# Side-chain requirements for a minibinder against sturgeon S100

The site studied here, on protein S100 from Acipenser, poses a mixed chemical problem. Its helices present leucine, isoleucine, valine and methionine side chains, bordered by an aspartate-rich loop and other polar groups. A binder has to cover the nonpolar surface while accommodating the charges around it.

Target sequence: MSQLEGAMATIVSVFYKYAGKEGNQQTLSNVELKDLIKNELSKYLGNPKDQGSVDAIMKKLDDNKDGQVDFNEYLVLIGAITMLSNAMKDQKKK

Starting binder, a 94-residue minibinder: SPAAEKRRLLRAQREIARQLRRLIRRYRGDPELSADVRIARSYLLFLLIFIEFFAKADPDNRKMKRLARLFIRFFRRFIRRFRRRARRVRARNQ

A model of the two together, with the target as the first chain:
């Protein structure tokens, strides 16, 4: 198995590790998503200020719906964080 | 100035996010546009994440500003296309 295939399998398994603790096994609640980010994405969005940003994003996304994130939206999150973190790493301080 | 350009790009992104949110709200219950609404929701999630990173980016980060311009063009085109399709669906159902 390639390194990339292993990483893809991990992305899938992490979603299901957190999904369904609050009943729906196919989606992440706001709480489950925040736990996932805090525990698995701590380098990127794990700080308390970042958790407030996640709340604001989910509120704007779902308009007081229960804040469920499906697997496809989780992939969008992972891809966005990866792409933007890569783009930010080339910033140099002067 | 780089800071003024960053502010202009950030305002454009926030406006696009508001437009996407309005489209999602308006058409979320329409069965003929359900796939379009799901795509729009994914794009809104991506854009909201991008806004968070972009707000923190150095005004001199050319890569981040290039990405902002690209996504602004892309999302504006998507919104125009969405509105055209929604108008056709509405006309058919009258």
């Amino acid at each position: 198995m390639s390194q990339l295939e292993g990483a893809m399998a991990t992305i899938v398994s992490v979603f299901y590790k957190y999904a369904g603790k609050e009943g729906n096994q196919q989606t992440l609640s706001n709480v489950e998503l925040k736990d996932l980010i805090k525990n698995e994405l701590s380098k990127y969005l794990g700080n308390p200020k970042d958790q407030g940003s996640v709340d604001a994003i989910m509120k704007k996304l779902d308009d007081n719906k229960d804040g469920q994130v499906d697997f496809n939206e989780y992939l969008v999150l992972i891809g966005a964080i990866t792409m933007l973190s890569n783009a930010m790493k080339d910033q140099k301080k002067k | 100035s780089p800071a003024a350009e960053k502010r202009r790009l950030l305002r454009a992104q926030r406006e696009i996010a508001r437009q996407l949110r309005r489209l999602i709200r308006r058409y979320r219950g329409d069965p003929e546009l359900s796939a379009d609404v799901r795509i729009a929701r994914s794009y809104l999630l991506f854009l909201l994440i991008f806004i968070e990173f972009f707000a923190k980016a150095d005004p001199d980060n050319r890569k981040m500003k290039r990405l902002a311009r690209l996504f602004i063009r892309f999302f504006r085109r998507f919104i125009r296309r969405f509105r055209r399709r929604a108008r056709r669906v509405r006309a058919r159902n009258q």

Every structure and binding outcome below came from computation, with no experimental measurement. In each step, a script mutated the current lead (the best binder so far), and the variant was compared with that lead.

## The target's C-terminal helix

The first step was K63R, in binder helix 3, where the lysine lay against target A87 and formed a salt bridge with D90. Predicted affinity was essentially unchanged. The arginine kept the A87 contact without the salt bridge, which suggested that this ion pair contributed little.

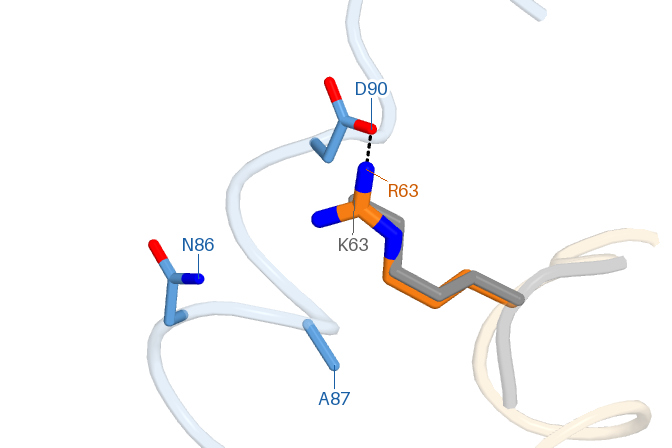
K63R near target N86, A87 and D90, with the old side chain in gray, the new one in orange and target residues in blue. In every panel, a dashed line is a polar contact in that particular model; the text counts only contacts that most of the models share.

A57L altered a binder loop alanine that rested on target M88. The predicted effect was negative. No reliable bound arrangement was obtained, so the leucine's contacts were unknown. The loop may have had too little room for a larger side chain.

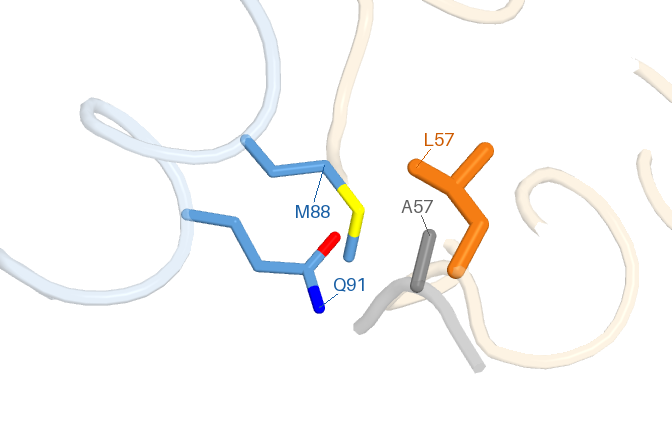
A57L with target M88 and Q91.

M64E replaced a helix 3 methionine that contacted target L84 and M88. Computed binding went down, and the complex could not be modelled with confidence. A carboxylate between these nonpolar residues would probably give up water without finding a compensating partner.

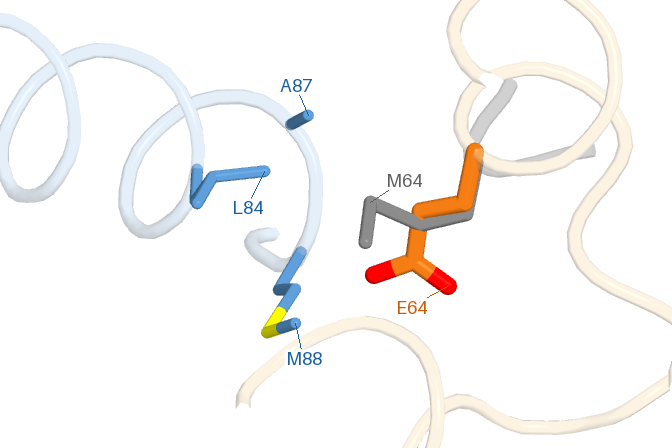
M64E with target L84, A87 and M88.

## The central nonpolar surface and its rim

In binder helix 2, L44K changed a leucine that sat against target L61. This mutation was expected to reduce affinity sharply. The variant had no dependable placement on the target. Lysine likely removed a hydrophobic contact and brought a positive charge close to target K60.

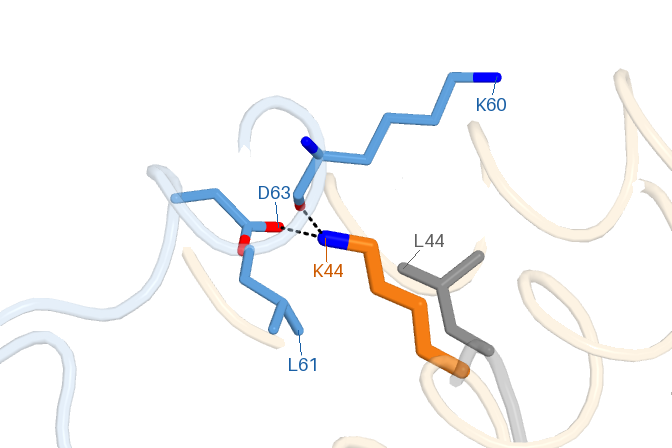
L44K with target K60, L61 and D63.

The next step combined L45D+F53W. Binder L45 had touched target L61, E73 and V76, while binder F53 had touched L84. Predicted affinity decreased greatly, and the binding geometry was left uncertain. An aspartate on a nonpolar patch beside target E73 was a plausible cause, as was crowding by the tryptophan, but the two could not be separated.

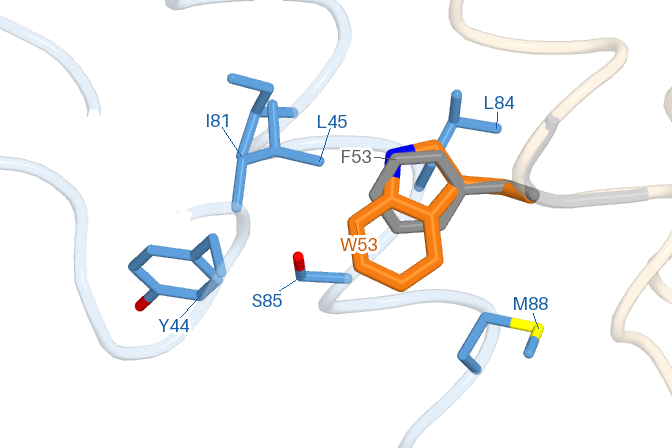
F53W, overlaid on the earlier design's pose, with target Y44, L45, I81, L84, S85 and M88.

F46W+N61I changed a phenylalanine lying across target V76, A80 and M83, and a loop asparagine hydrogen-bonded to target Q91. The predicted effect was neutral. The tryptophan retained those neighbors and reached G79, whereas the isoleucine only grazed A87. Binder D58 also lost its backbone hydrogen bond to Q91. Either both mutations were tolerated or their effects cancelled.

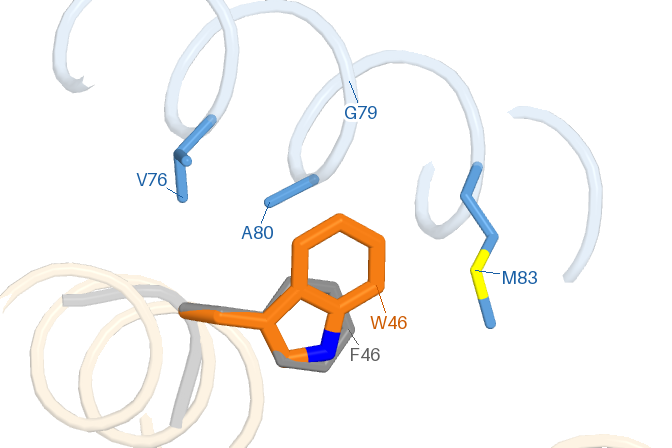
F46W with target V76, G79, A80 and M83.

In R25H+E52D, the original helix 1 arginine formed a salt bridge with target D63, and the helix 2 glutamate contacted and hydrogen-bonded to target S53. Computed binding stayed about level. The histidine made a hydrogen bond to D63 and the aspartate made one to S53, so shorter polar groups apparently sufficed.

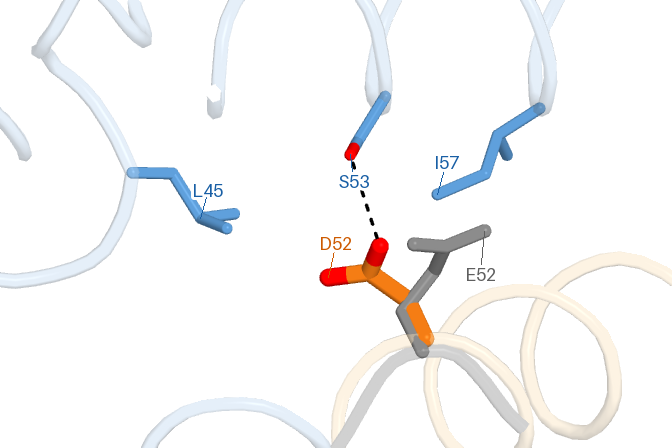
E52D with target L45, S53 and I57.

I49V removed a single carbon from a helix 2 isoleucine that contacted target L77 and A80. Predicted affinity increased, and the variant became the current lead. Valine kept only the A80 contact. Elsewhere, binder F53 reached target L45, while binder L45 lost touch with V76. The smaller residue may have let the helix settle more favorably against the target.

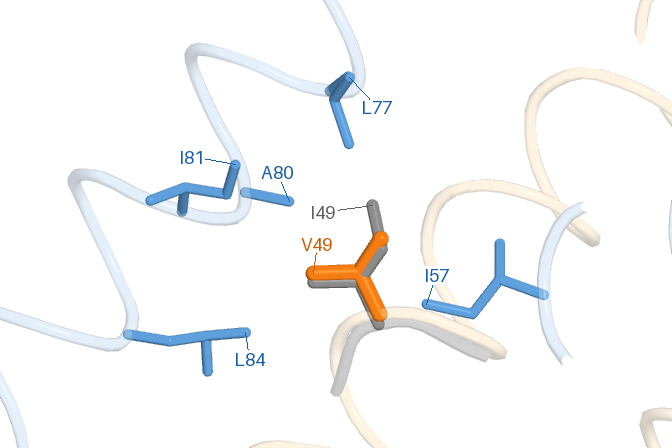
I49V with target I57, L77, A80, I81 and L84.

F71K replaced a helix 3 phenylalanine that leaned on target M83. The predicted effect was positive, and this mutation was carried forward alongside I49V. The lysine made no persistent contact with the target. Binder F50 now met M83, and binder L45 regained V76 as F46 lost it. Any benefit therefore seemed indirect, perhaps arising from repacking along helix 2.

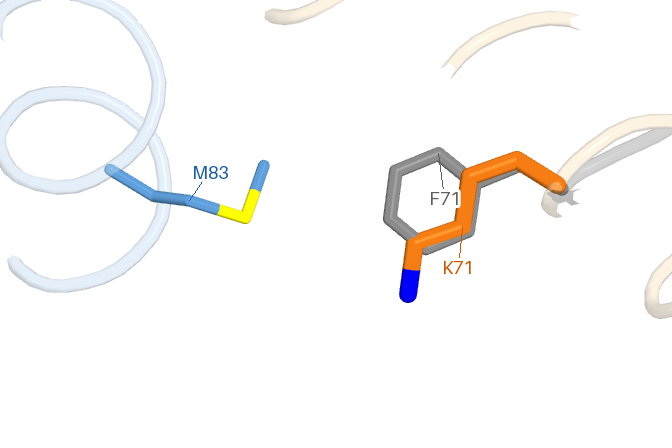
F71K with target M83.

## The acidic loop and the adjoining helices

R41K changed a well-connected arginine in binder helix 2. It lay against target L61 and E73, formed salt bridges with D62 and E73, and hydrogen-bonded to the backbone of Q68. Computed binding fell steeply. Lysine merely brushed L61, and binder F53 lost its contact with target L45. Positive charge alone was evidently insufficient, probably because arginine's longer reach and broad guanidinium group could engage several oxygen atoms at once.

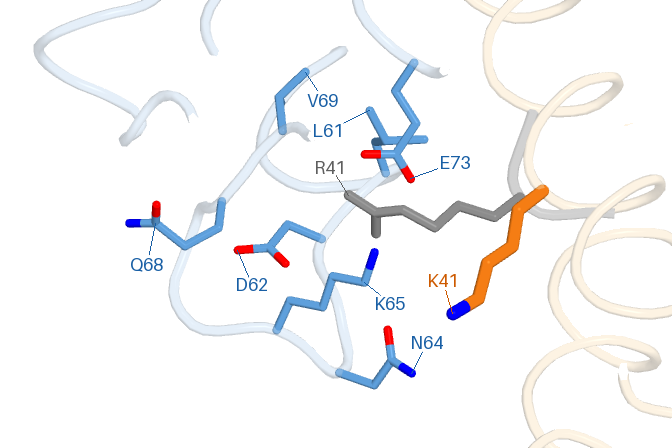
R41K with target L61, D62, N64, K65, Q68, V69 and E73.

E52A truncated the glutamate that hydrogen-bonded to target S53 and, in the current lead, also touched I57. Little change in affinity was predicted. Alanine made only marginal contact with either residue, implying that the hydrogen bond offered little advantage over solvation by water.

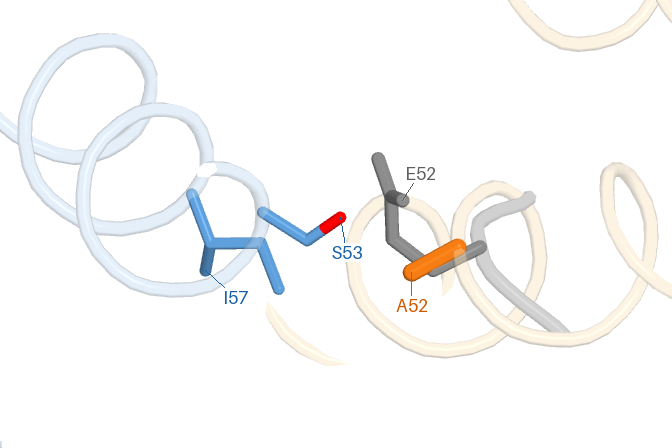
E52A with target S53 and I57.

V49F put an aromatic ring in place of the valine resting on target A80. The mutation was expected to reduce affinity. Phenylalanine reached target L45, V54, I57 and L77 but left A80, while binder L45 lost V76 and binder E52 lost I57. Valine had thus outperformed both larger residues, suggesting that bulk here disturbed the surrounding fit even when it added contacts.

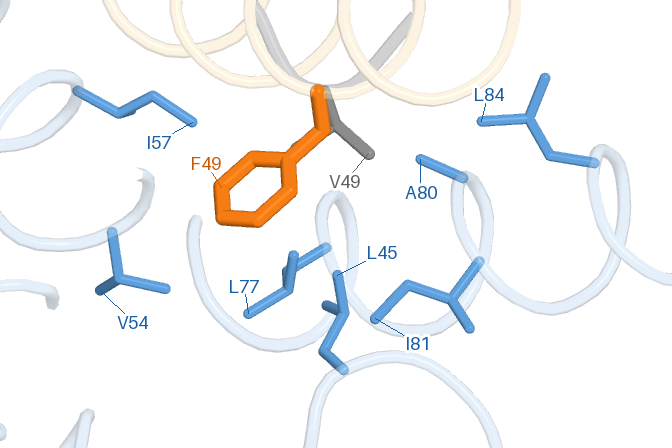
V49F with target L45, V54, I57, L77, A80, I81 and L84.

R28Y+R41K paired a change to a binder loop arginine, which by then had no stable target contact, with replacement of the arginine linking target D62, Q68 and E73. The predicted effect was strongly negative. The tyrosine skimmed target N64, and the lysine kept only a salt bridge with E73. Binder R21 lost its hydrogen bond to the K60 backbone, and binder L44 and F50 separated from L61 and M83, respectively. R41K had caused a similar decline alone and was the likely source.

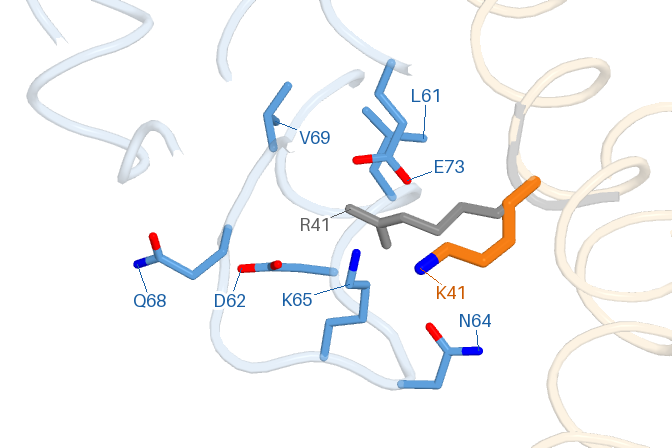
R41K with target L61, D62, N64, K65, Q68, V69 and E73.

R41I substituted a branched hydrocarbon for the same arginine, with its contact to target L61 and its polar links to D62, Q68 and E73. Predicted affinity decreased. Isoleucine made only glancing contact with L61, K65 and E73, and binder R21, L44 and F50 lost the same interactions as in the preceding step. The missing polar network probably explained the decline, although the contacts did not show why it was milder than with lysine.

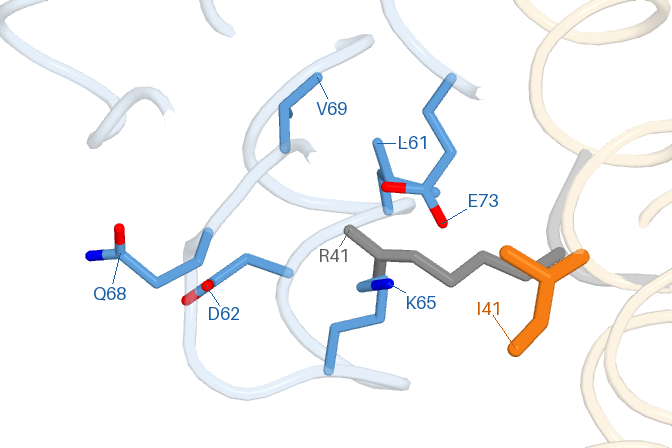
R41I with target L61, D62, K65, Q68, V69 and E73.

R28Y+L45I changed the unengaged loop arginine and the binder leucine that covered target L61, E73 and V76. Computed binding held roughly steady. The tyrosine rested on target N64 and hydrogen-bonded to D66, while the isoleucine kept the leucine's partners and added L77. These gains may have been offset as binder R41 lost L61 and D62, and binder R21 lost its hydrogen bond to K60.

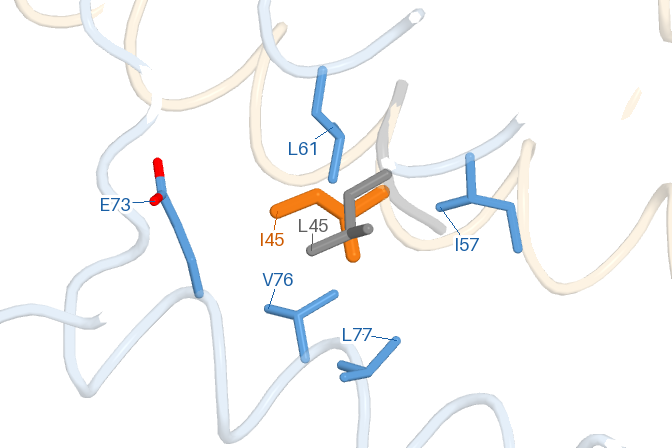
L45I with target I57, L61, E73, V76 and L77.

R41H placed an imidazole where arginine had bridged target D62, E73 and the Q68 backbone. A large decrease in affinity was predicted, and no trustworthy complex emerged. Histidine is shorter and mostly uncharged at neutral pH, so it probably could not span those groups.

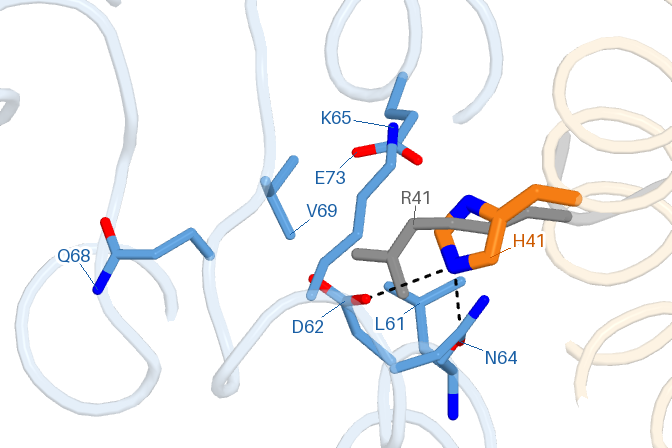
R41H with target L61, D62, N64, K65, Q68, V69 and E73.

## The edges of the interface

E52H replaced the glutamate beside target S53 and I57. The mutation was expected to leave affinity about the same. Histidine lay against target L45, D50 and S53 without the hydrogen bond, and binder F50 lost M83. Together with the aspartate and alanine variants, this pointed to a permissive position.

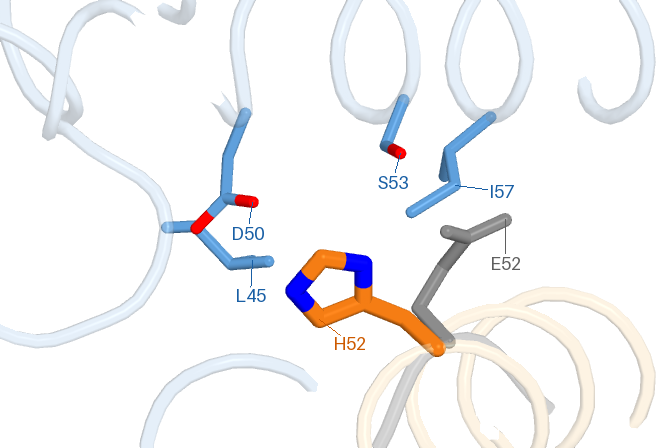
E52H with target L45, D50, S53 and I57.

R28Y+Y43H changed the loop arginine and a helix 2 tyrosine, neither of which had a lasting contact with the target. Computed binding went up, and both mutations entered the current lead. The new tyrosine rested on target N64, while the histidine remained out of contact. Binder R41 exchanged its salt bridge with D62 for one with D66, binder R21 lost its K60 hydrogen bond, and binder F50 left M83. A better fit to the acidic loop was possible, but neither mutation was tested alone, so neither could be credited.

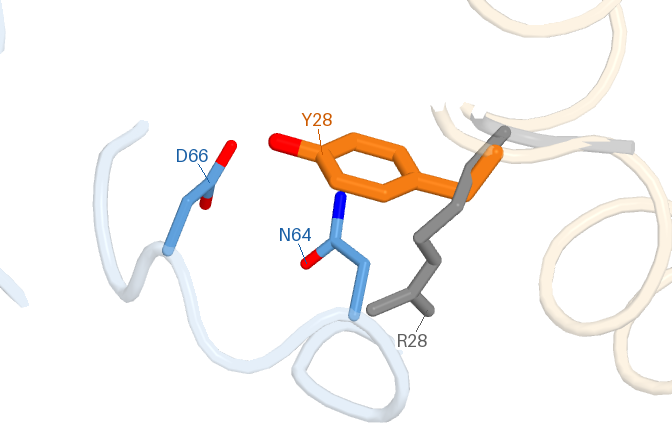
R28Y with target N64 and D66.

K63R was then applied to this lead, whose lysine still touched target A87 and paired with D90. The predicted effect was negligible, and the lysine was retained. This time arginine preserved both interactions, indicating that either basic residue suited the position.

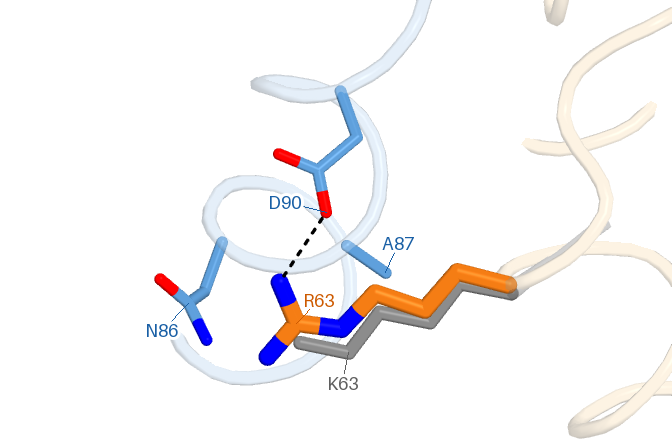
K63R with target N86, A87 and D90.

## What the predictions favor at this site

The best design carried R28Y+Y43H+I49V+F71K. Its predicted binding was far better than that of the starting binder, and its interface was modelled with confidence.

Final binder sequence: SPAAEKRRLLRAQREIARQLRRLIRRYYGDPELSADVRIARSHLLFLLVFIEFFAKADPDNRKMKRLARLKIRFFRRFIRRFRRRARRVRARNQ

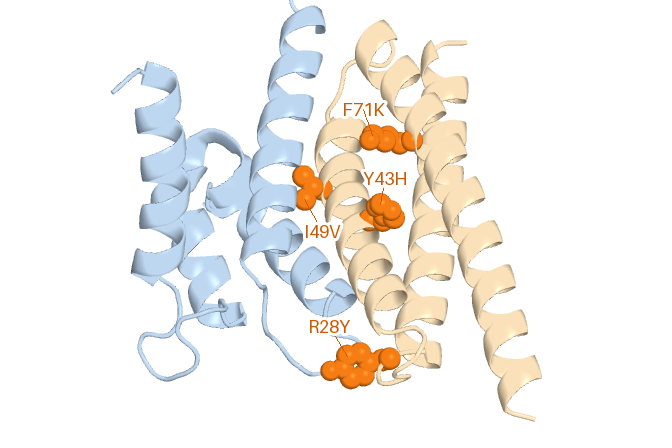
The final complex, with the target in pale blue, the binder in pale orange and side chains that differ from the start as orange spheres.

The predictions favored arginine at binder position 41, where it tied the target's acidic loop to E73. They also favored a nonpolar face on the binder: L44 against target L61, leucine or possibly isoleucine at 45 against L61 and V76, and M64 against L84 and M88. Small side chains were preferred at 49, with valine facing target A80, and at 57, where alanine surpassed leucine. Binder F46, L48, F50 and F53 completed this face, although none was varied alone.

The periphery was more accommodating. Binder position 52 accepted varied chemistry, and 63 accepted lysine or arginine near target D90. Lysine was preferred to phenylalanine at 71, while tyrosine at 28 and histidine at 43 were favored as a pair. The changes to avoid, on these predictions, were replacing binder R41, adding bulk at 49 or 57, and introducing charge at 44, 64 or probably 45.